The target is a secreted repeat protein with a Y-X4-D motif, from Bacillales.

Target sequence: MTLYYFTKDEEGKSNCSDKCLENWPAFTAQDFEVPEGFNKDNFGTITREDTGEEQVTYKGYPLYYFVKDKAKGDVNGQGVKDVWYIVNTETTFE

Starting minibinder sequence: STLVINPSRRVVRNAARALLNPYFNSVYFQLRGYRVRVYKEGGRIRVEARDKKGRRVPARLSRRALRRLIRAARNHPRIRRALLRLRREQQ

Backbone model:
Amino acid sequence: MTLYYFTKDEEGKSNCSDKCLENWPAFTAQDFEVPEGFNKDNFGTITREDTGEEQVTYKGYPLYYFVKDKAKGDVNGQGVKDVWYIVNTETTFE
Amino acid sequence: STLVINPSRRVVRNAARALLNPYFNSVYFQLRGYRVRVYKEGGRIRVEARDKKGRRVPARLSRRALRRLIRAARNHPRIRRALLRLRREQQ
Repeated sequence: MTLYYFTKDEEGKSNCSDKCLENWPAFTAQDFEVPEGFNKDNFGTITREDTGEEQVTYKGYPLYYFVKDKAKGDVNGQGVKDVWYIVNTETTFE
Repeated sequence: STLVINPSRRVVRNAARALLNPYFNSVYFQLRGYRVRVYKEGGRIRVEARDKKGRRVPARLSRRALRRLIRAARNHPRIRRALLRLRREQQ
């Protein structure tokens, strides 16, 4: 399933909680498999303050699913409200 | 001066799990408004903390937290060695 990042997040900190998480569920460490083509050294975890769960990070930024993606390959979250974008091997953060 | 990082048992357990997993390079958590990063680098384990404005602050893991991590890594020689080195560096 497609993974997204939230432009309002920070390195090591999720700013998506409550109703945000209802639409953009956290990608948890239990679900983690290194995606094809990605460097595994770019992955880590955060412990969420609100839930205590381990969320996977890419280059320090938390990763999410989108609830309207129903099948593998769906990208319905791309560009939503100009703050949600897909993660790929070229993704960088400032 | 130096921020002493003494996280809860849950946070230490999560950090250990991440450090022992070869697919994860970093683990982040927050403590009293600081963002803490513990990460693998060149056979070392490093600790970094940042304040709310993103500025780096000197930080170390508490003796209790470090002892728990070392115990968790007892069957992982490379990680255990890196943690023992970190303990020496923090002394």

All structures and binding changes described here are computed predictions, not measurements.

Is Y28E something I'd regret ordering, binding-wise?

Result: Probably; predicted binding gets far worse. The binder's Tyr28, on strand 2, pairs its backbone with the target's Thr45 and Thr47, hydrogen-bonds to Glu11, and rests against Glu11, Gly12, Ile46 and Gly60. The mutant cannot be placed reliably on the target, perhaps because glutamate removes the ring and brings a negative charge near Glu11.

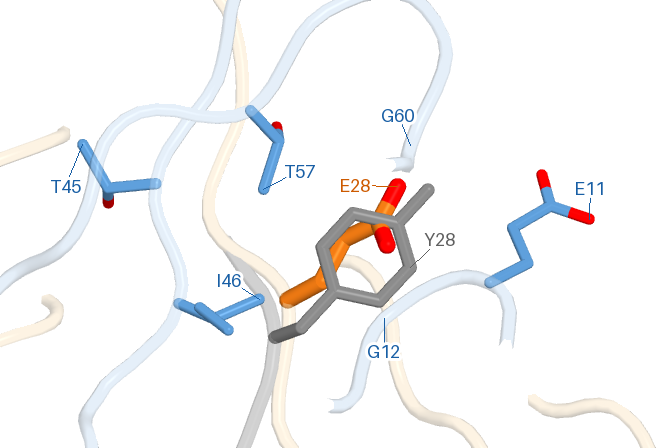
Y28E near the target's Glu11, Gly12 and Ile46, with the old side chain gray, the new one orange and target residues blue. Here and below, any dashes link polar atoms that lie close in one sampled model; the text counts only contacts that most of the models share.

How would you describe the impact of Y28H+Q30R on binding?

Result: Strongly negative, the prediction says. Histidine puts a smaller, more polar ring in place of the binder's Tyr28, while arginine replaces Gln30, which lies against the target's Lys13 and Glu49. No dependable complex emerges, and either substitution could be responsible.

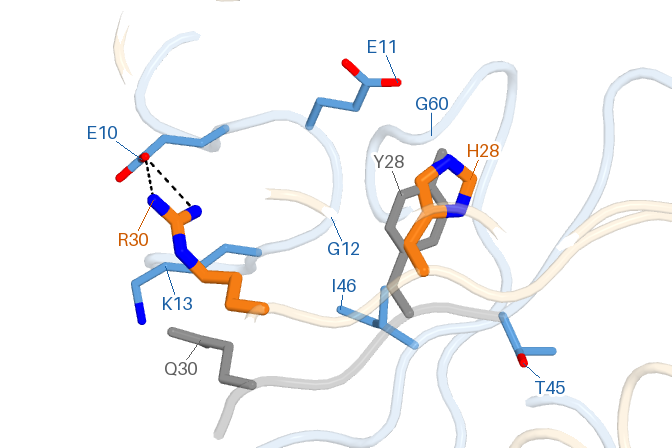
Y28H+Q30R beside the target's Glu11, Lys13 and Ile46.

Does N14A+F24Y improve binding to the target?

Result: No, it makes predicted binding far worse. The binder's Asn14, on helix 1, hydrogen-bonds to the target's Thr47 and the Gly52 backbone. Its loop residue Phe24 nestles among the target's Ala29, Phe32, Phe43, Gly44, Thr45 and Val56. Alanine cannot make side-chain hydrogen bonds, and a tyrosine hydroxyl may suit that largely nonpolar patch poorly, but there is no trustworthy bound structure to check.

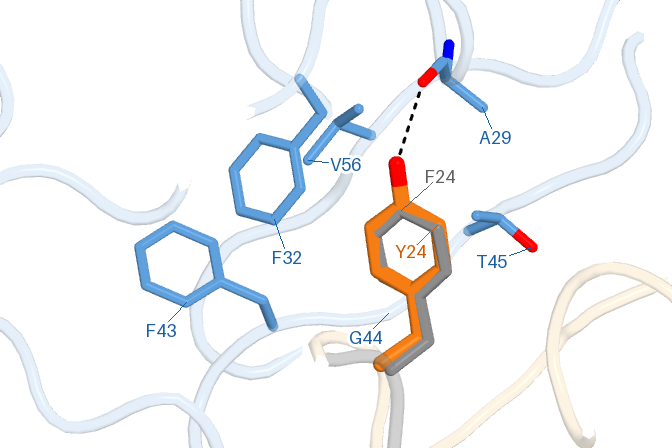
F24Y among the target's Phe32, Phe43 and Val56.

Is F24Y+R35D likely to be harmful to binding?

Result: Yes, it is predicted to be very harmful. The binder's Arg35, on strand 3, forms a salt bridge with the target's Glu10 and a hydrogen bond to the Glu11 backbone; aspartate could be repelled there. The mutant's placement is again uncertain. F24Y is suspect because it also appears in the previous mutant, although neither pair isolates it.

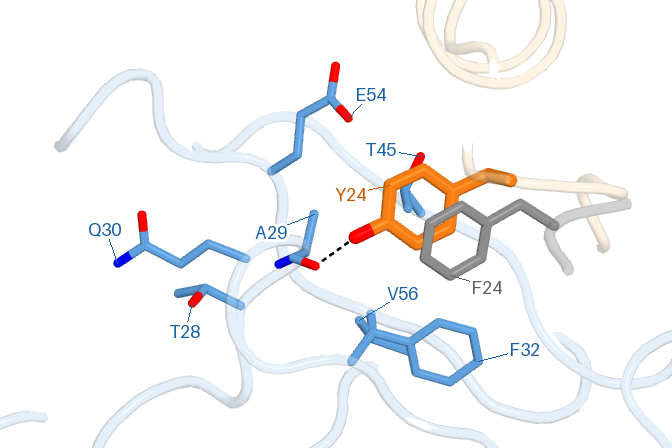
F24Y with the target's Ala29, Phe32, Thr45 and Val56.

Can you tell me whether R17E+Y23F binds the target less or more avidly than the best design so far?

Result: Less avidly, as modelled. The binder's Arg17, on helix 1, forms a salt bridge with the target's Glu54, whereas Glu17 makes no lasting contact, possibly because like charges repel. The binder's Asn14 also trades its hydrogen bond to the target's Thr47 for one to Glu54. In the loop, Phe23 keeps the tyrosine's contacts with the target's Phe32 and Val34, so the charge reversal is the likelier, though unproven, cause.

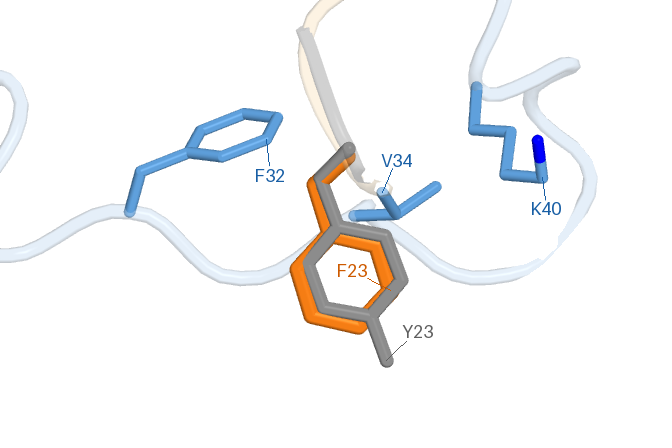
Y23F next to the target's Phe32, Val34 and Lys40.

How does R35Y bind the target compared with the best design so far?

Result: It is predicted to bind more weakly. Tyrosine leans on the target's Lys13 but gives up the salt bridge to Glu10 and the hydrogen bond to the Glu11 backbone. This acidic loop seems to prefer a positive partner. The starting design remains the best so far.

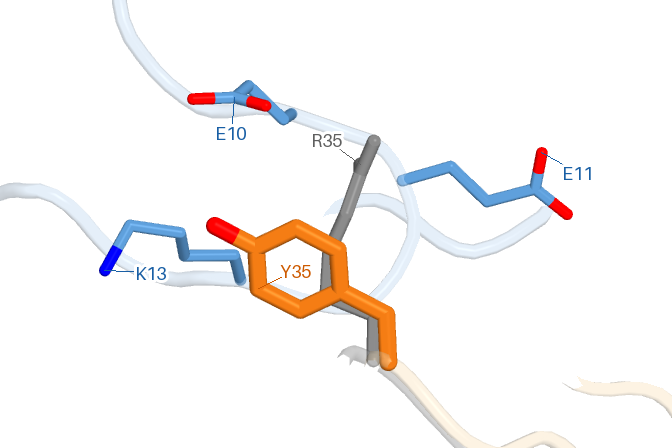
R35Y alongside the target's Glu10, Glu11 and Lys13.

Would I regret ordering Y23S?

Result: No, it improves predicted binding and is carried forward. Serine keeps the tyrosine's contact with the target's Phe32 and lets go of Val34, while the binder's Ala18 now meets the target's Thr45. A smaller loop residue may allow helix 1 to settle closer.

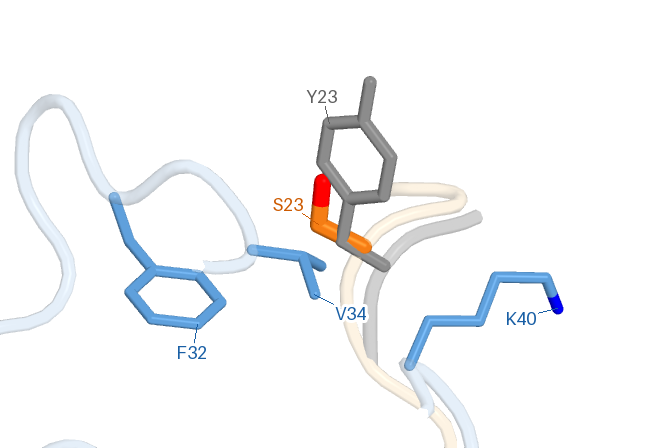
Y23S near the target's Phe32, Val34 and Lys40.

What is the impact of F24L on binding?

Result: Negative, according to the prediction. Leucine still reaches the target's Phe32, Phe43, Gly44 and Thr45 but misses Ala29 and Val56, and the binder's Ala18 loses its new contact. Though hydrophobic, leucine apparently fills this patch less completely than the phenyl ring.

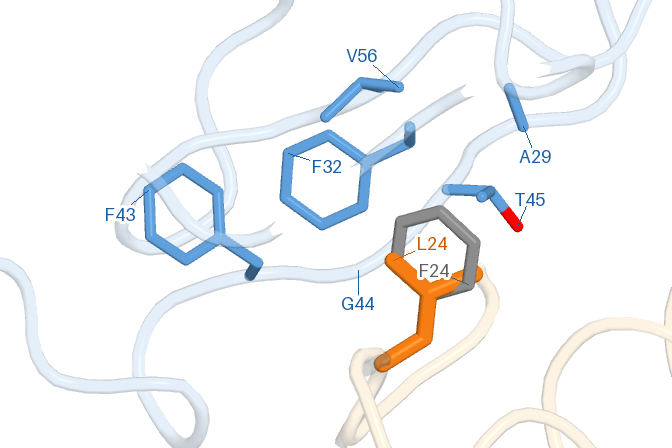
F24L among the target's Ala29, Phe32, Phe43 and Val56.

Does R37K improve binding to the target?

Result: Yes, computed binding improves, and R37K joins Y23S in the best design so far. On the binder's strand 3, Arg37 only grazes the target's Glu11, whereas Lys37 forms a salt bridge with it. Both are positive, so the gain may come from where the shorter lysine places its charge.

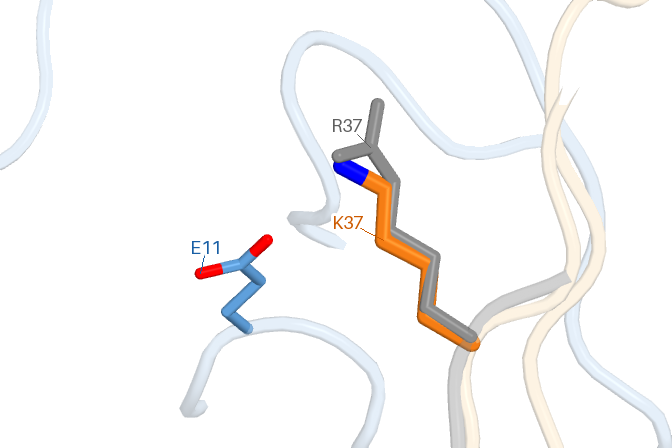
R37K beside the target's Glu11.

Is S23R likely to harm binding?

Result: Yes, it is expected to be harmful. Where serine touches only the target's Phe32, arginine adds a hydrogen bond to that residue's backbone, contact with Glu33 and Val34, and a salt bridge to Glu33. These added contacts do not explain the loss, though holding a long, flexible side chain still may carry a cost.

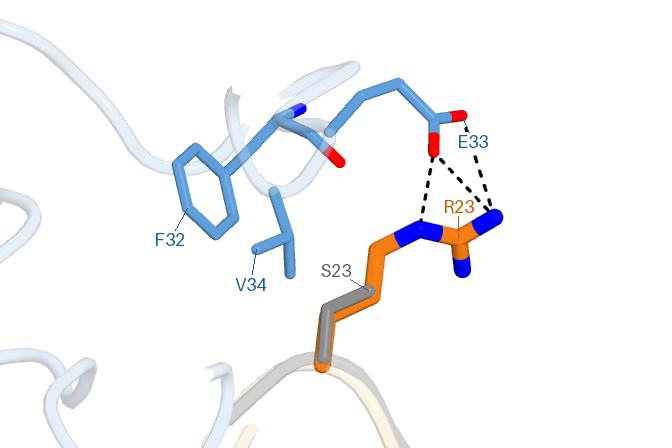
S23R with the target's Phe32, Glu33 and Val34.

May I ask whether F24W binds less or more avidly than the best design so far?

Result: Far less avidly, by prediction. Phenylalanine spans the target patch lined by Ala29, Phe32, Phe43 and Val56, but tryptophan yields no convincing bound arrangement. Its double ring is plausibly too large for the space.

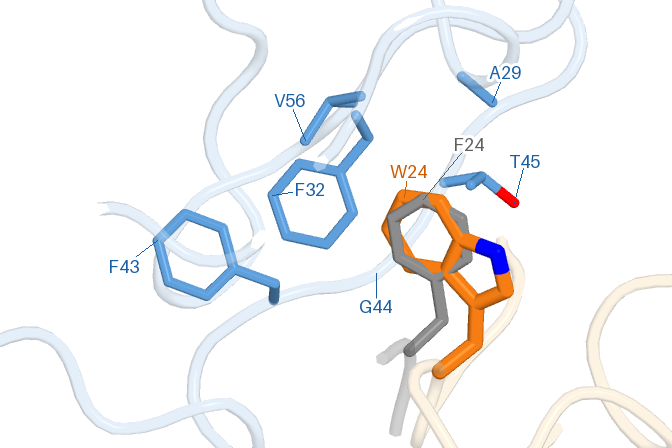
F24W amid the target's Ala29, Phe32, Phe43 and Val56.

How does V11I+V27H compare with the best design so far?

Result: It is predicted to bind more tightly, and both substitutions are kept. On the binder's helix 1, Ile11 rests on the target's Thr47, which valine only brushed. On strand 2, Val27 hardly reached the target's Thr45; His27 lies along Thr45, Ile46 and Thr47, hydrogen-bonding to the side chains and backbones of the threonines. The binder's Gln30 also gains a hydrogen bond to the target's Gly12 backbone. A polar ring seems well matched to this hydroxyl-rich strand, but the credit belongs to the pair.

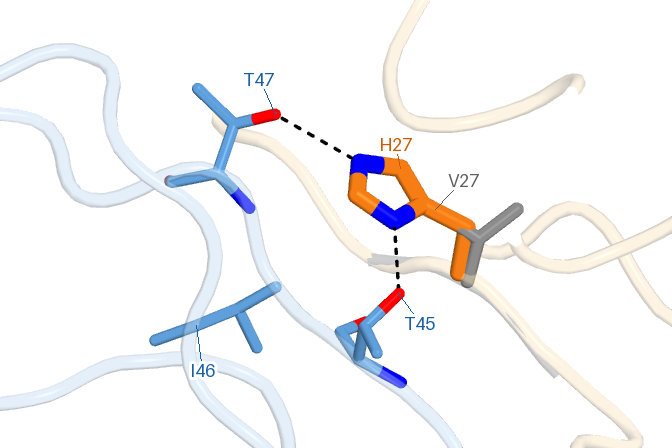
V27H alongside the target's Thr45, Ile46 and Thr47.

Is Q30W an order I'd regret, binding-wise?

Result: Not really; predicted binding is about the same, and Gln30 stays. Like glutamine, tryptophan hydrogen-bonds to the target's Gly12 backbone and sits against Lys13 and Glu49. The binder's Arg35 gains a salt bridge to the target's Glu11, without evident benefit.

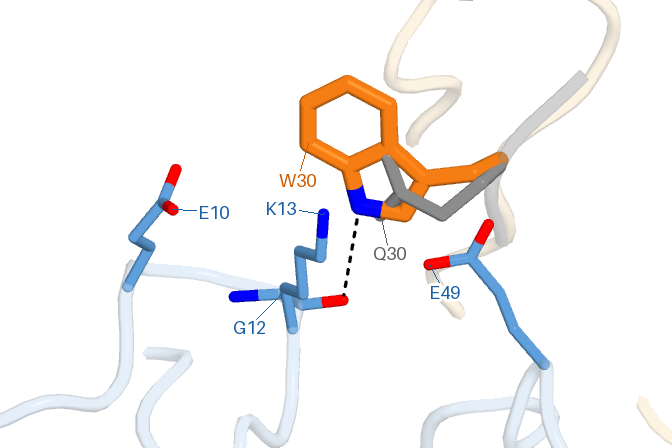
Q30W near the target's Gly12, Lys13 and Glu49.

How would you describe the effect of S26N on binding?

Result: Negligible, as computed, so it is not kept. Serine and asparagine at this strand 2 position make the same backbone hydrogen bond with the target's Thr45. Such pairing between strands needs no particular side chain, which probably explains the tolerance.

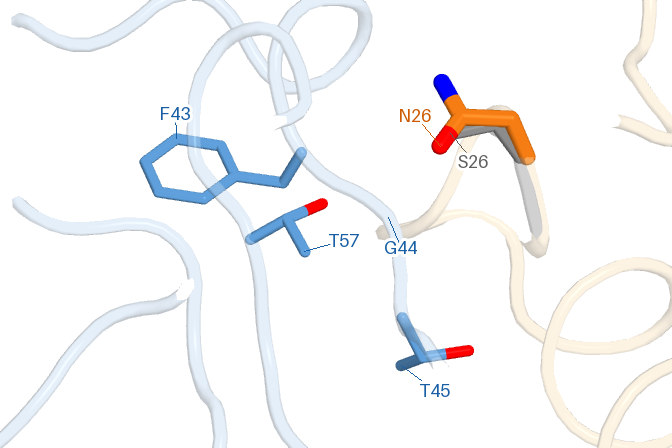
S26N beside the target's Phe43, Gly44 and Thr45.

Does N25K improve binding?

Result: No, it is predicted to be roughly neutral, and Asn25 remains. Either residue in this binder loop touches the target's Asp41 and pairs with the Phe43 backbone. Lysine forms no salt bridge with Asp41, a reminder that nearby opposite charges need not pair.

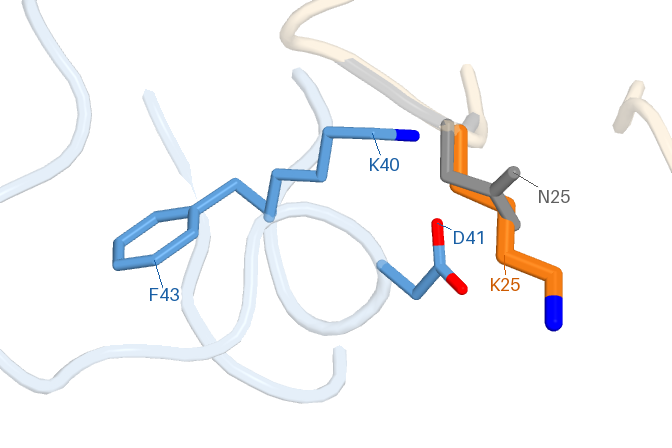
N25K next to the target's Lys40, Asp41 and Phe43.

Is N14A+S23R likely to be harmful to binding?

Result: No, it is modelled as about neutral, and neither substitution is adopted. Ala14 still touches the target's Glu54 but loses the hydrogen bonds to Thr47 and Gly52. The binder's Arg10, His27 and Gln30 also lose hydrogen bonds to the target backbone, while Arg23 again forms a salt bridge with the target's Glu33. S23R alone hurt an earlier design, and the contacts leave unclear why this pair is tolerated.

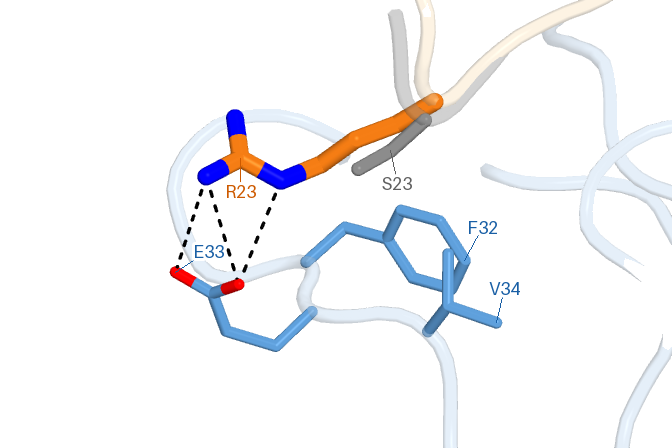
S23R beside the target's Phe32, Glu33 and Val34.

Would you say S26F binds less or more avidly than the best design so far?

Result: About equally avidly in the prediction, so Ser26 stays. Phenylalanine preserves the backbone bond to the target's Thr45 and spreads over Asn42, Phe43, Gly44 and Gly60, while the binder's Arg35 gains contact with the target's Lys13. As with S26N, the backbone pairing seems to matter more than the side chain.

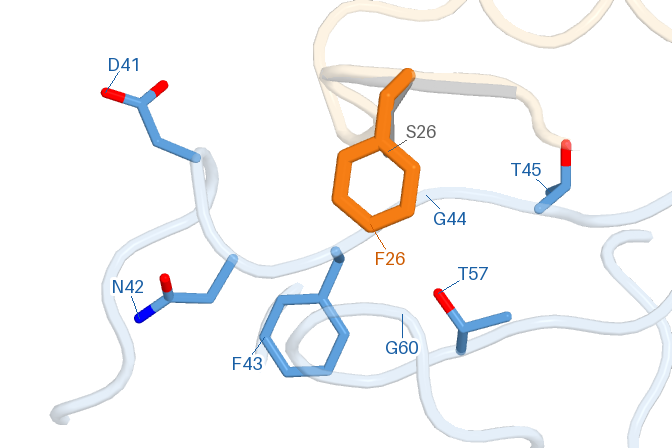
S26F with the target's Asn42, Phe43, Gly44 and Gly60.

How does F24L+K37R bind compared with the best design so far?

Result: It is expected to bind about as well, and is not carried forward. Leucine again misses the target's Ala29 and Val56. The binder's Lys37 by now only skims the target's Glu11, so returning to arginine, which makes no stable contact, may cost little. F24L alone was harmful earlier; perhaps the contacts added by V11I+V27H cushion it.

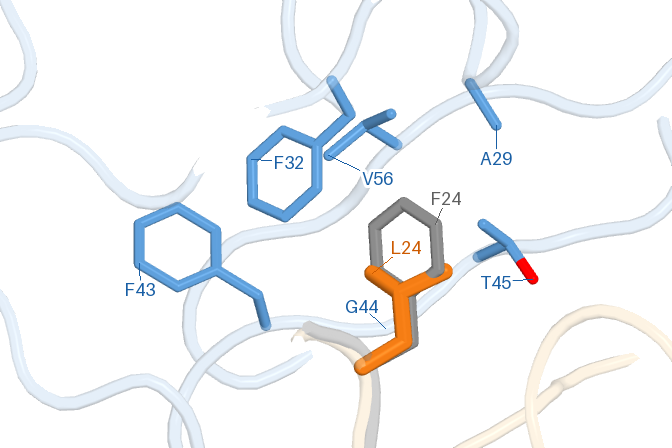
F24L near the target's Ala29, Phe32, Phe43 and Val56.

Is R17Q something I'd regret ordering?

Result: Not really; computed binding is essentially unchanged, and Arg17 is retained. Glutamine loses the salt bridge to the target's Glu54 and scarcely reaches it. The bridge appears dispensable here, so any harm from R17E earlier may reflect the added negative charge or the different background.

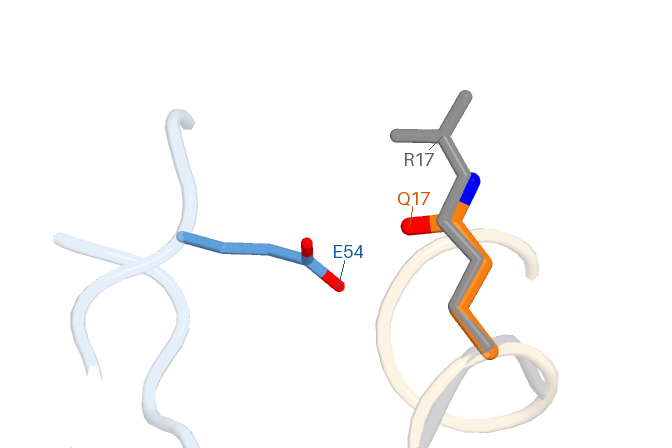
R17Q beside the target's Glu54.

The best design overall carries V11I+Y23S+V27H+R37K. It is predicted to bind far better than the start, with a confidently modelled interface.

Final sequence: STLVINPSRRIVRNAARALLNPSFNSHYFQLRGYRVKVYKEGGRIRVEARDKKGRRVPARLSRRALRRLIRAARNHPRIRRALLRLRREQQ

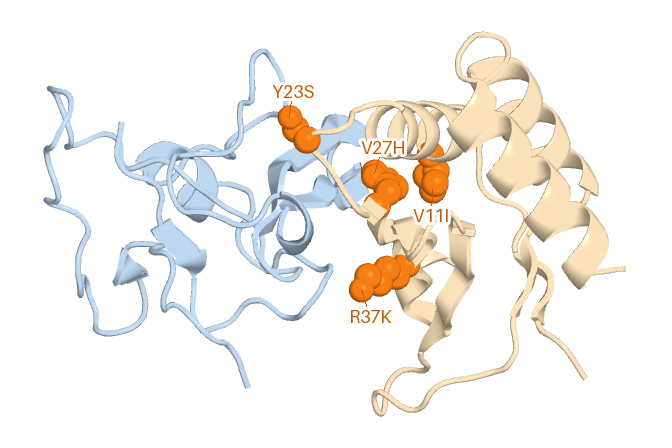
The final complex, with the target pale blue, the binder pale orange and the side chains of V11I+Y23S+V27H+R37K as orange spheres.

The predictions favor a binder whose residues 25 to 28 run along the target strand from Phe43 to Thr47, held by backbone hydrogen bonds and anchored by aromatic rings. Binder position 24 is best kept as phenylalanine, filling the nonpolar patch around the target's Phe32 and Val56, and position 28 as tyrosine, between the target's Glu11 and Ile46. The binder's Ile11 and His27 help as a pair, bringing nonpolar contact and hydrogen bonds to the target's threonines. A small serine is favored at binder position 23, as are the positive Arg35 and Lys37 near the target's Glu10 and Glu11, although the lysine's advantage is less clear in the final design.

The predictions argue against tryptophan and possibly tyrosine at binder position 24, where leucine is at best tolerated. They also disfavor glutamate at 28, tyrosine at 35 and arginine alone at 23. Acidic residues at 17 and 35 are suspect, though tested only in pairs. Positions 17, 25, 26 and 30 accept some substitutions without gain, and extra contacts alone do not ensure better predicted binding.